Side-chain swaps in a nanobody against a VOC family protein

The target was a VOC family protein from Euryarchaeota: MSAIVHFEIFCEQEERASKFYAELFGWKIERIPGTKYWNINTQEGAAGGLTHRFNPIQKIINYFGVPSVSKACSRVEELGGRVLVPRMAVAGAGYYALCKDSEGNIFGLWEEDPEAWHQALL

The starting nanobody, numbered sequentially like the target, was: QVQLQESGGGLVQAGGSLRLSCAASGGTRSIVAMAWFRQAPGKAREFAAGIDFVFDATDYEDSVKGRFTISRDNAKNTMYLQMNSLKPEDTAVYYCAARRPVFGNYDMEEEDVDYWGKGTQVTVSS

Predicted complex (target, then binder):
Amino acid sequence: MSAIVHFEIFCEQEERASKFYAELFGWKIERIPGTKYWNINTQEGAAGGLTHRFNPIQKIINYFGVPSVSKACSRVEELGGRVLVPRMAVAGAGYYALCKDSEGNIFGLWEEDPEAWHQALL
Amino acid sequence: QVQLQESGGGLVQAGGSLRLSCAASGGTRSIVAMAWFRQAPGKAREFAAGIDFVFDATDYEDSVKGRFTISRDNAKNTMYLQMNSLKPEDTAVYYCAARRPVFGNYDMEEEDVDYWGKGTQVTVSS
């Protein structure tokens, strides 16, 4: 399935951004303990994340679900895109990559795998 | 493992310029951002300038904006800091820093740094 499965919203002030979206959409937005990442629960459709941005140019990243991040990354490069962050594990959740499409837009690839664990030397 | 080697430090008069280099070697394909931190005598190490490789974006601490320019040469795996209009308060050890990707974390604070260089001294005389 190649639908959007996750999105990231970047912000300068996590609490201000959280309040904005909670008031606008009724989203439940809670920081994951021990991290700088905030989960966005939309109740329907894709869940998201809210995180601090290094630079104002960082806006929103859509993540697309794929059966294999590795195969999709190869295909991205064949199609004139570029892999920016290769396949990386998110323990207990899956694998991701960050890519640039032929237009220069940054997007993510996501492979669901509840058994994912770190391969420290990838 | 990634290794970072700084060069280009030295003694310079106020108003002068220096160019720092940081050469990265080892498993550098996993590096998504690099930065310069500096530590003045008796002070904490602080962010000075950074460059994000995913978004092609730069950021600067306010006191160096307009005077310092960070850049990189991907072919040589080298980051540079061009420092112009140097002031005595720029005197510090300058450290090259690099970080690996962490899902959802795009910050470049000291706690986010995975690899540090040994540092290079910059001394600006009045």

All structures and binding effects described here were computed, and none was measured in a laboratory.

Mutant 1. The template, meaning the best design so far, was initially the starting nanobody, and it received D52I+F103M+G104Y+M108F. D52 in CDR2 and M108 in CDR3 had rested on target F54. Also in CDR3, F103 had lain against target Y63, V90, Y96 and W110, and the G104 backbone had hydrogen-bonded to target T51. Computed binding went down sharply. No reliable binding mode emerged, and no single swap could be blamed.

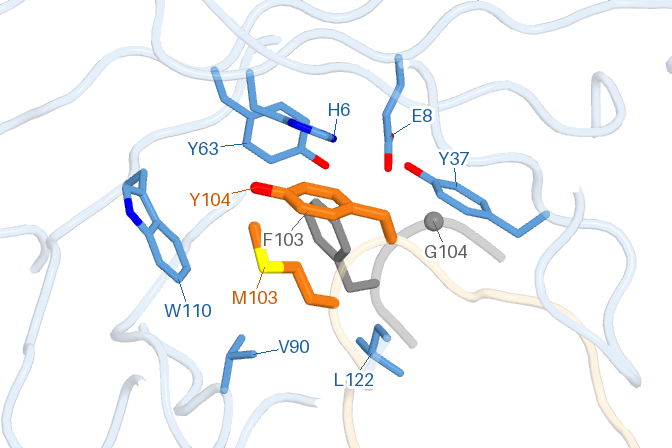
F103M and G104Y are shown near target H6, E8, Y37, Y63 and W110, with old side chains gray, new ones orange and target residues blue. Only one of the repeated predictions is pictured each time, with dashes for its possible hydrogen bonds; the description keeps to bonds found in a majority of the models.

Mutant 2. Y106F removed the hydroxyl from a CDR3 tyrosine that had hydrogen-bonded to target E8 and Y63 and nestled against target F10 and T51. The swap was predicted to be very harmful. The nanobody could not be placed with confidence even though the ring remained, which suggested that the hydroxyl's bonds helped anchor the loop.

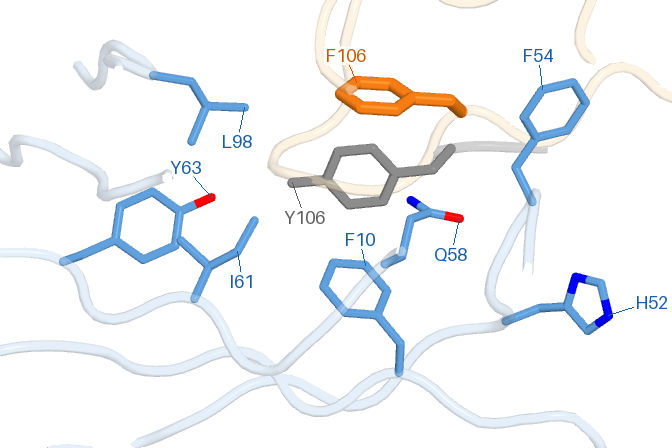
Y106F is shown with target F10, H52, I61 and Y63.

Mutant 3. P101T replaced a CDR3 proline that had leaned on target V85 and M88. It was predicted to be harmless but no improvement, and was not kept. Threonine preserved that packing and hydrogen-bonded to target Y96, while binder D56 lost its salt bridge to target K100. The rigid proline ring was apparently dispensable.

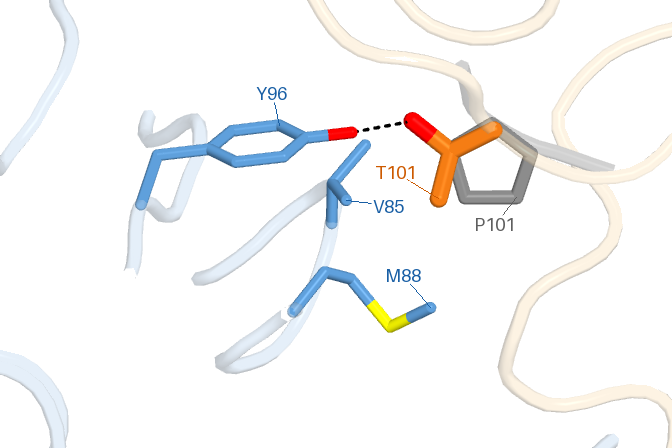
P101T is shown with target V85, M88 and Y96.

Mutant 4. R29V+V32T+G50N+Y106T altered all three CDRs. R29, V32 and G50 had only grazed target P86, V85 and F54, respectively, whereas Y106 had bonded to target E8 and Y63. The combination was expected to reduce affinity. The nanobody shifted: T106 hydrogen-bonded to target Q58, T32 pressed on target V85, and binder F55 left target F10. Losing the tyrosine was a plausible cause, though it was not isolated here.

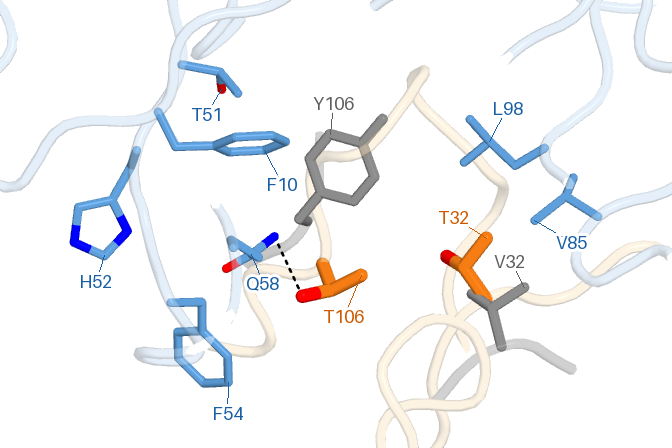
Y106T and V32T are shown with target F10, T51, Q58 and V85.

Mutant 5. G104D added an acidic side chain where the glycine backbone had bonded to target T51. This was predicted to destabilize the complex severely. Aspartate hydrogen-bonded to target H6 and Y37 but sat close to target E8, and binder D107 and D112 lost their salt bridges to target K36. Charge repulsion and added bulk probably outweighed the new bonds.

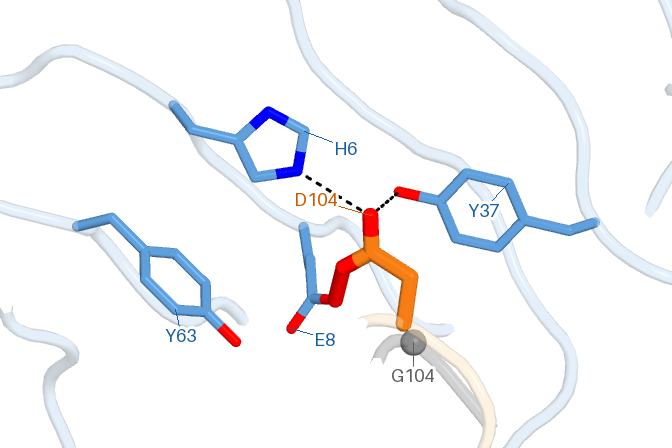
G104D is shown with target H6, E8, Y37 and Y63.

Mutant 6. In A57L+V102S+Y106P+D107E, the replaced A57 had touched target N55, and V102 had brushed target Y96. Y106 had held target E8 and Y63, while D107 had engaged target K36 and H52. Computed binding fell steeply, leaving no trustworthy arrangement of the complex. Proline lacks tyrosine's hydroxyl and constrains the backbone, but the other swaps may also have contributed.

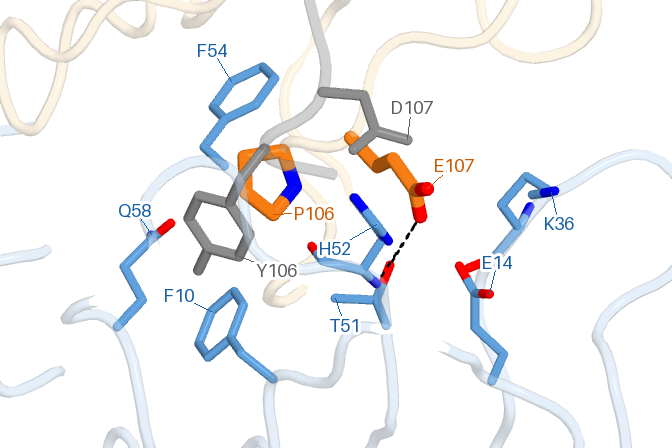
Y106P and D107E are shown with target F10, K36, T51 and H52.

Mutant 7. Y106N put a short polar amide in place of the ring that had reached target E8 and Y63. A large loss of affinity was expected. Asparagine only skimmed target F54 and Q58, and the backbone bond of binder G104 moved from target T51 to E8. Polarity seemed insufficient without tyrosine's reach and flat packing surface.

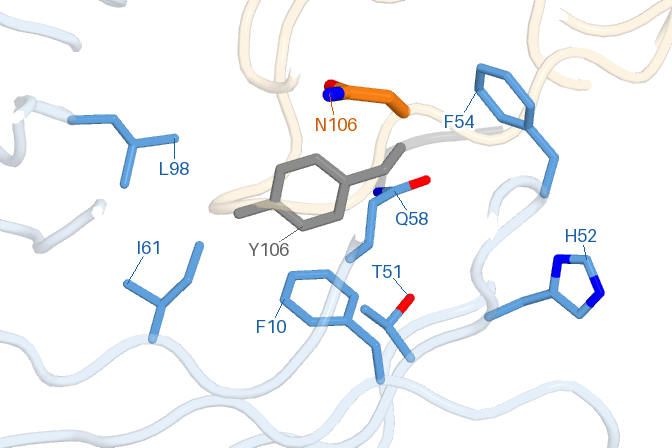
Y106N is shown with target F10, T51, F54 and Q58.

Mutant 8. V32W+A57R+D59E+N105D changed A57 and D59 in CDR2, which had rested on target N55 and F54, respectively. V32 had lightly touched target V85, and N105 target K36 and T51. The set was predicted to be very harmful. R57 bonded to the backbone of target F54, but W32 gained little, and E59 and D105 found no lasting partner. Binder F103 lost target W110, and D107 its bond to target H52, so the swaps may jointly have unsettled CDR3.

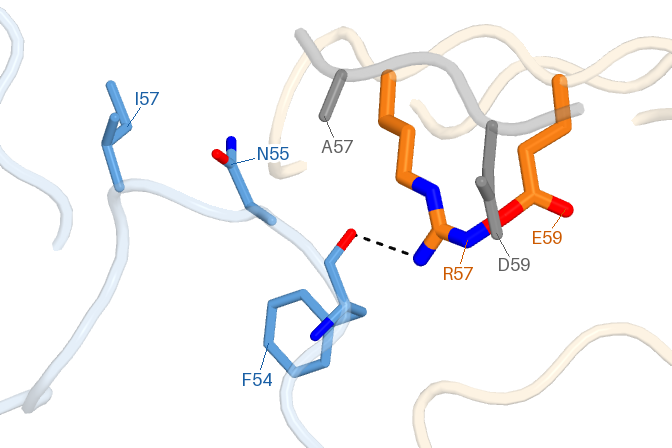
A57R and D59E are shown with target F54, N55 and I57.

Mutant 9. Y106R placed a positive charge where tyrosine had bonded to the acidic target E8 and to target Y63. The prediction was a strongly destabilized complex, with no dependable binding mode. Although arginine can pair with glutamate, its flexible, charged side chain presumably could not reproduce the fit of the ring and hydroxyl.

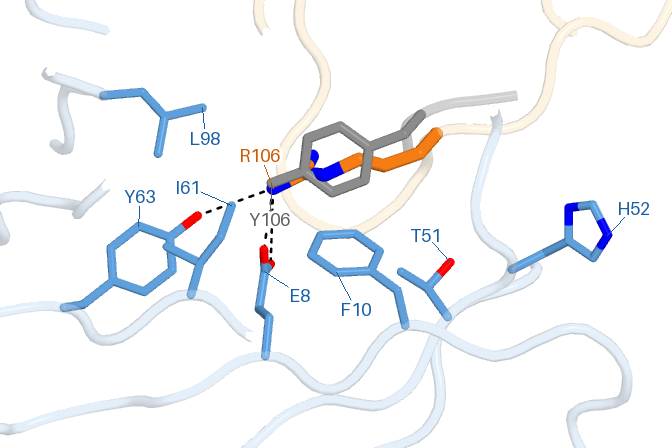
Y106R is shown with target E8, F10, T51 and Y63.

Mutant 10. I51V+P101E+V102A+G104L changed I51, which had no persistent target contact, and V102, which had grazed target Y96. P101 had lain on target V85 and M88, and G104 had bonded to target T51. Affinity was expected to drop greatly, and the nanobody's position became uncertain. Bulk at 104 or a charge beside the target's hydrophobic residues could each have been responsible.

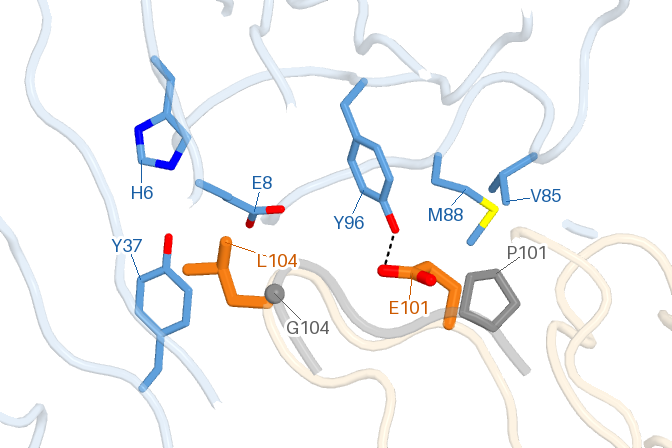
G104L and P101E are shown with target E8, Y37, V85 and M88.

Mutant 11. M108L exchanged the CDR3 methionine on target F54 for a branched hydrophobic residue. Computed binding went up, and this mutant became the template. Leucine kept the contact, binder A57 gained target F54 and Q58, and binder V54 gained target L98. Binder D52 drew back from target F54, and D56 lost its salt bridge to target K100. The less flexible leucine may have seated the aromatic ring better.

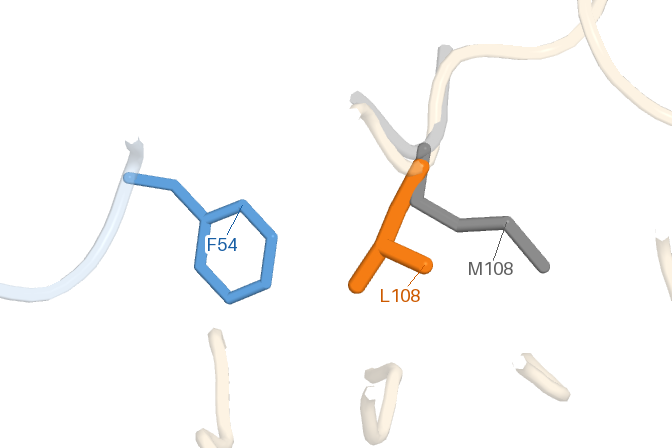
M108L is shown with target F54.

Mutant 12. G104F, made on the M108L template, introduced a ring at the glycine bonded to target T51. It was predicted to be highly harmful, and no credible complex was obtained. Since an uncharged residue also did poorly, the position probably lacked room or required a backbone shape that favors glycine.

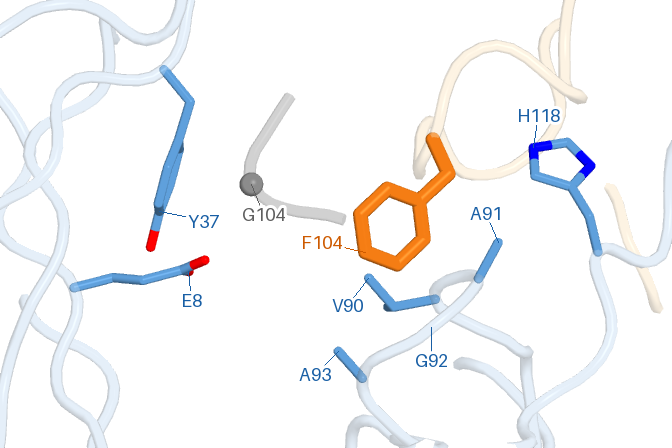
G104F is overlaid on the template's pose near target E8, Y37, V90 and A91.

Mutant 13. V54I slightly enlarged a CDR2 residue that had touched target L98 and I106. Computed binding was essentially unchanged, so the template stayed. Isoleucine kept those contacts and also reached target V85. This hydrophobic patch seemed to accept an extra carbon without rewarding it.

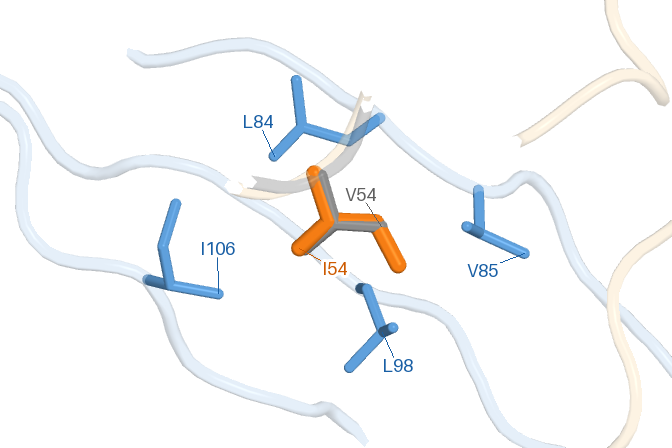
V54I is shown with target L84, V85, L98 and I106.

Mutant 14. D56K+P101V+F103Y+G104R altered D56, now barely in reach of target K100, along with P101 on target V85 and M88 and G104 at target T51. F103 had been surrounded by target H6, Y37, Y63, V90, Y96 and W110. The swaps were predicted to destabilize the complex greatly, and no convincing placement was found. Losing the glycine might have sufficed, so little could be learned about the other swaps.

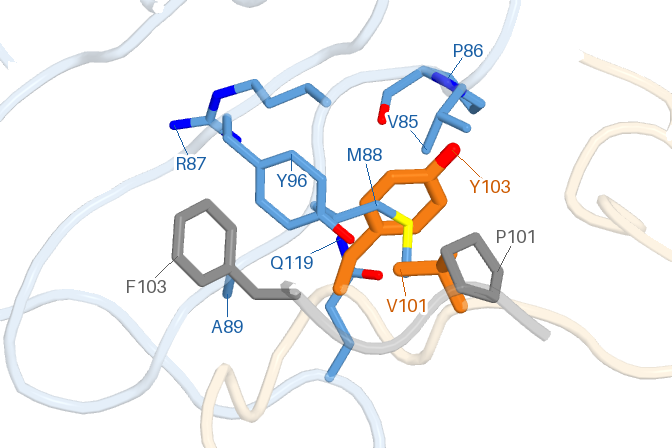
F103Y and P101V are overlaid on the template's pose near target V85, M88 and Y96.

Mutant 15. In S30G+V54I+F55W+P101A, the replaced S30 of CDR1 had no lasting target contact. V54 had touched target L98 and I106, and P101 target V85 and M88. F55 in CDR2 had lain against target F10, I57, Q58, I61 and I106. The combination was expected to enhance affinity, and it became the template. W55 kept its predecessor's contacts and hydrogen-bonded to the backbone of target I57, which phenylalanine cannot do. I54 met target V85 and I106, A101 retained target M88, and G30 brushed target P86. Tryptophan offered a plausible explanation, and V54I alone had been neutral, but the gain could be assigned only to the set.

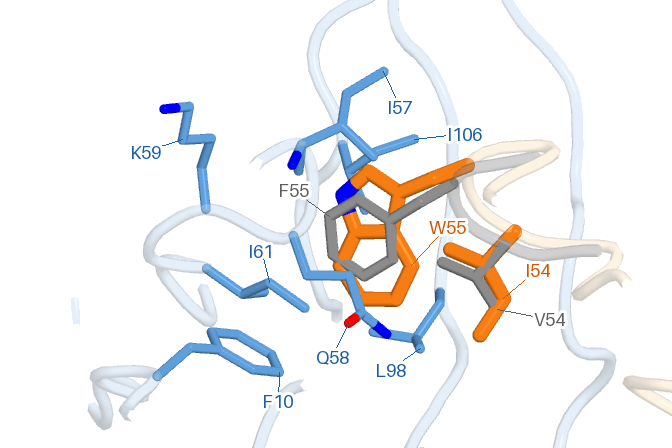
F55W and V54I are shown with target F10, I57, Q58, I61 and I106.

Mutant 16. W55N substituted a small amide for the tryptophan that had covered target F10, I61 and I106 and bonded to the target I57 backbone. Computed binding went far down, with no well-defined complex. Asparagine can also donate a hydrogen bond, so the missing ingredient was probably the broad nonpolar surface.

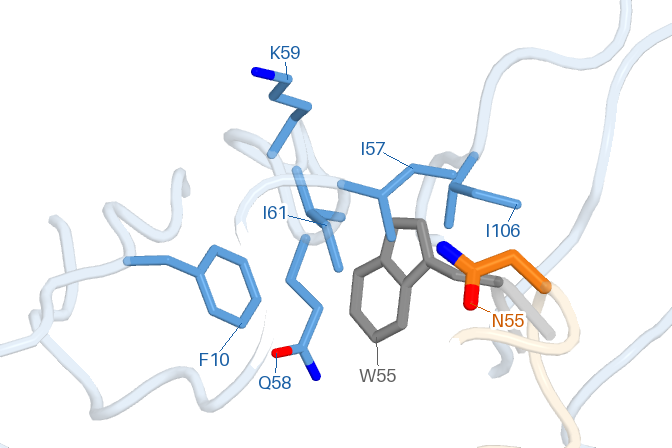
W55N is overlaid on the template's pose near target F10, I57, I61 and I106.

Mutant 17. G104V placed a compact, branched side chain on the backbone that had bonded to target T51. It was predicted to be severely harmful, and the nanobody had no reliable position. Even this modest side chain appeared incompatible with the space or loop shape at 104.

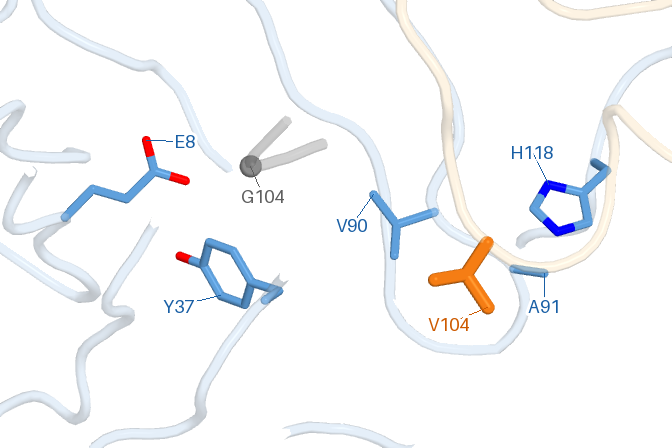
G104V is overlaid on the template's pose near target E8, Y37, V90 and A91.

Mutant 18. D52F replaced a CDR2 aspartate that now only grazed target F54. The swap was expected to reduce affinity and was not kept. The new ring did pack against target F54, but binder F103 lost target H6, and D107 no longer pressed on target H52. The added bulk may have nudged CDR3 out of place.

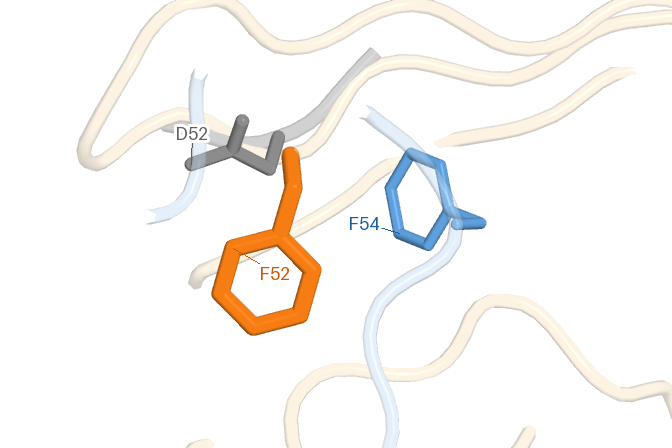
D52F is shown with target F54.

The best design overall was mutant 15, which carried S30G+V54I+F55W+P101A+M108L. It had a confidently modelled interface and was predicted to bind far better than the starting nanobody.

Its sequence was: QVQLQESGGGLVQAGGSLRLSCAASGGTRGIVAMAWFRQAPGKAREFAAGIDFIWDATDYEDSVKGRFTISRDNAKNTMYLQMNSLKPEDTAVYYCAARRAVFGNYDLEEEDVDYWGKGTQVTVSS

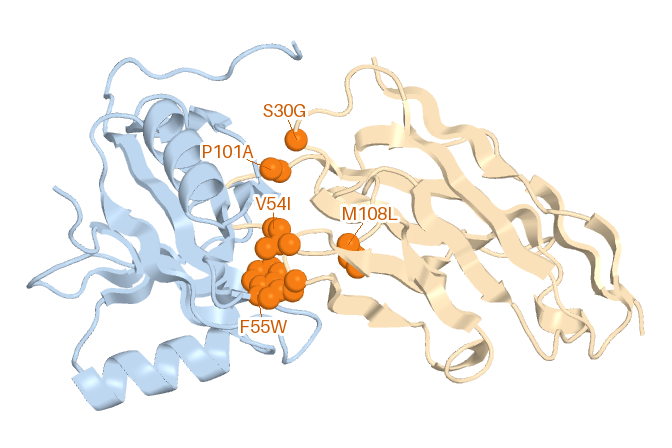
The whole final complex is shown with the target pale blue, the binder pale orange and side chains that differ from the start as orange spheres.

Against this target, the predictions favored a CDR3 with tyrosine at 106, bonding to target E8 and Y63, and glycine at 104, with its backbone bonded to target T51. Every mutant that altered either residue fared worse. Binder F103 occupied a largely aromatic site including target Y63, Y96 and W110, while the acidic D107, E111 and D112 paired with target K36, although none of these binder residues was swapped alone.

The predictions also favored leucine at binder 108 against target F54, and a large aromatic residue at binder 55 over target F10, I61 and I106, with tryptophan in the best design. Binder 54 accepted valine or isoleucine, and 101 accepted proline, threonine or, in combination, alanine. The changes to avoid were any side chain at 104, any replacement of the tyrosine at 106, a small polar residue at 55 and a bulky ring at 52.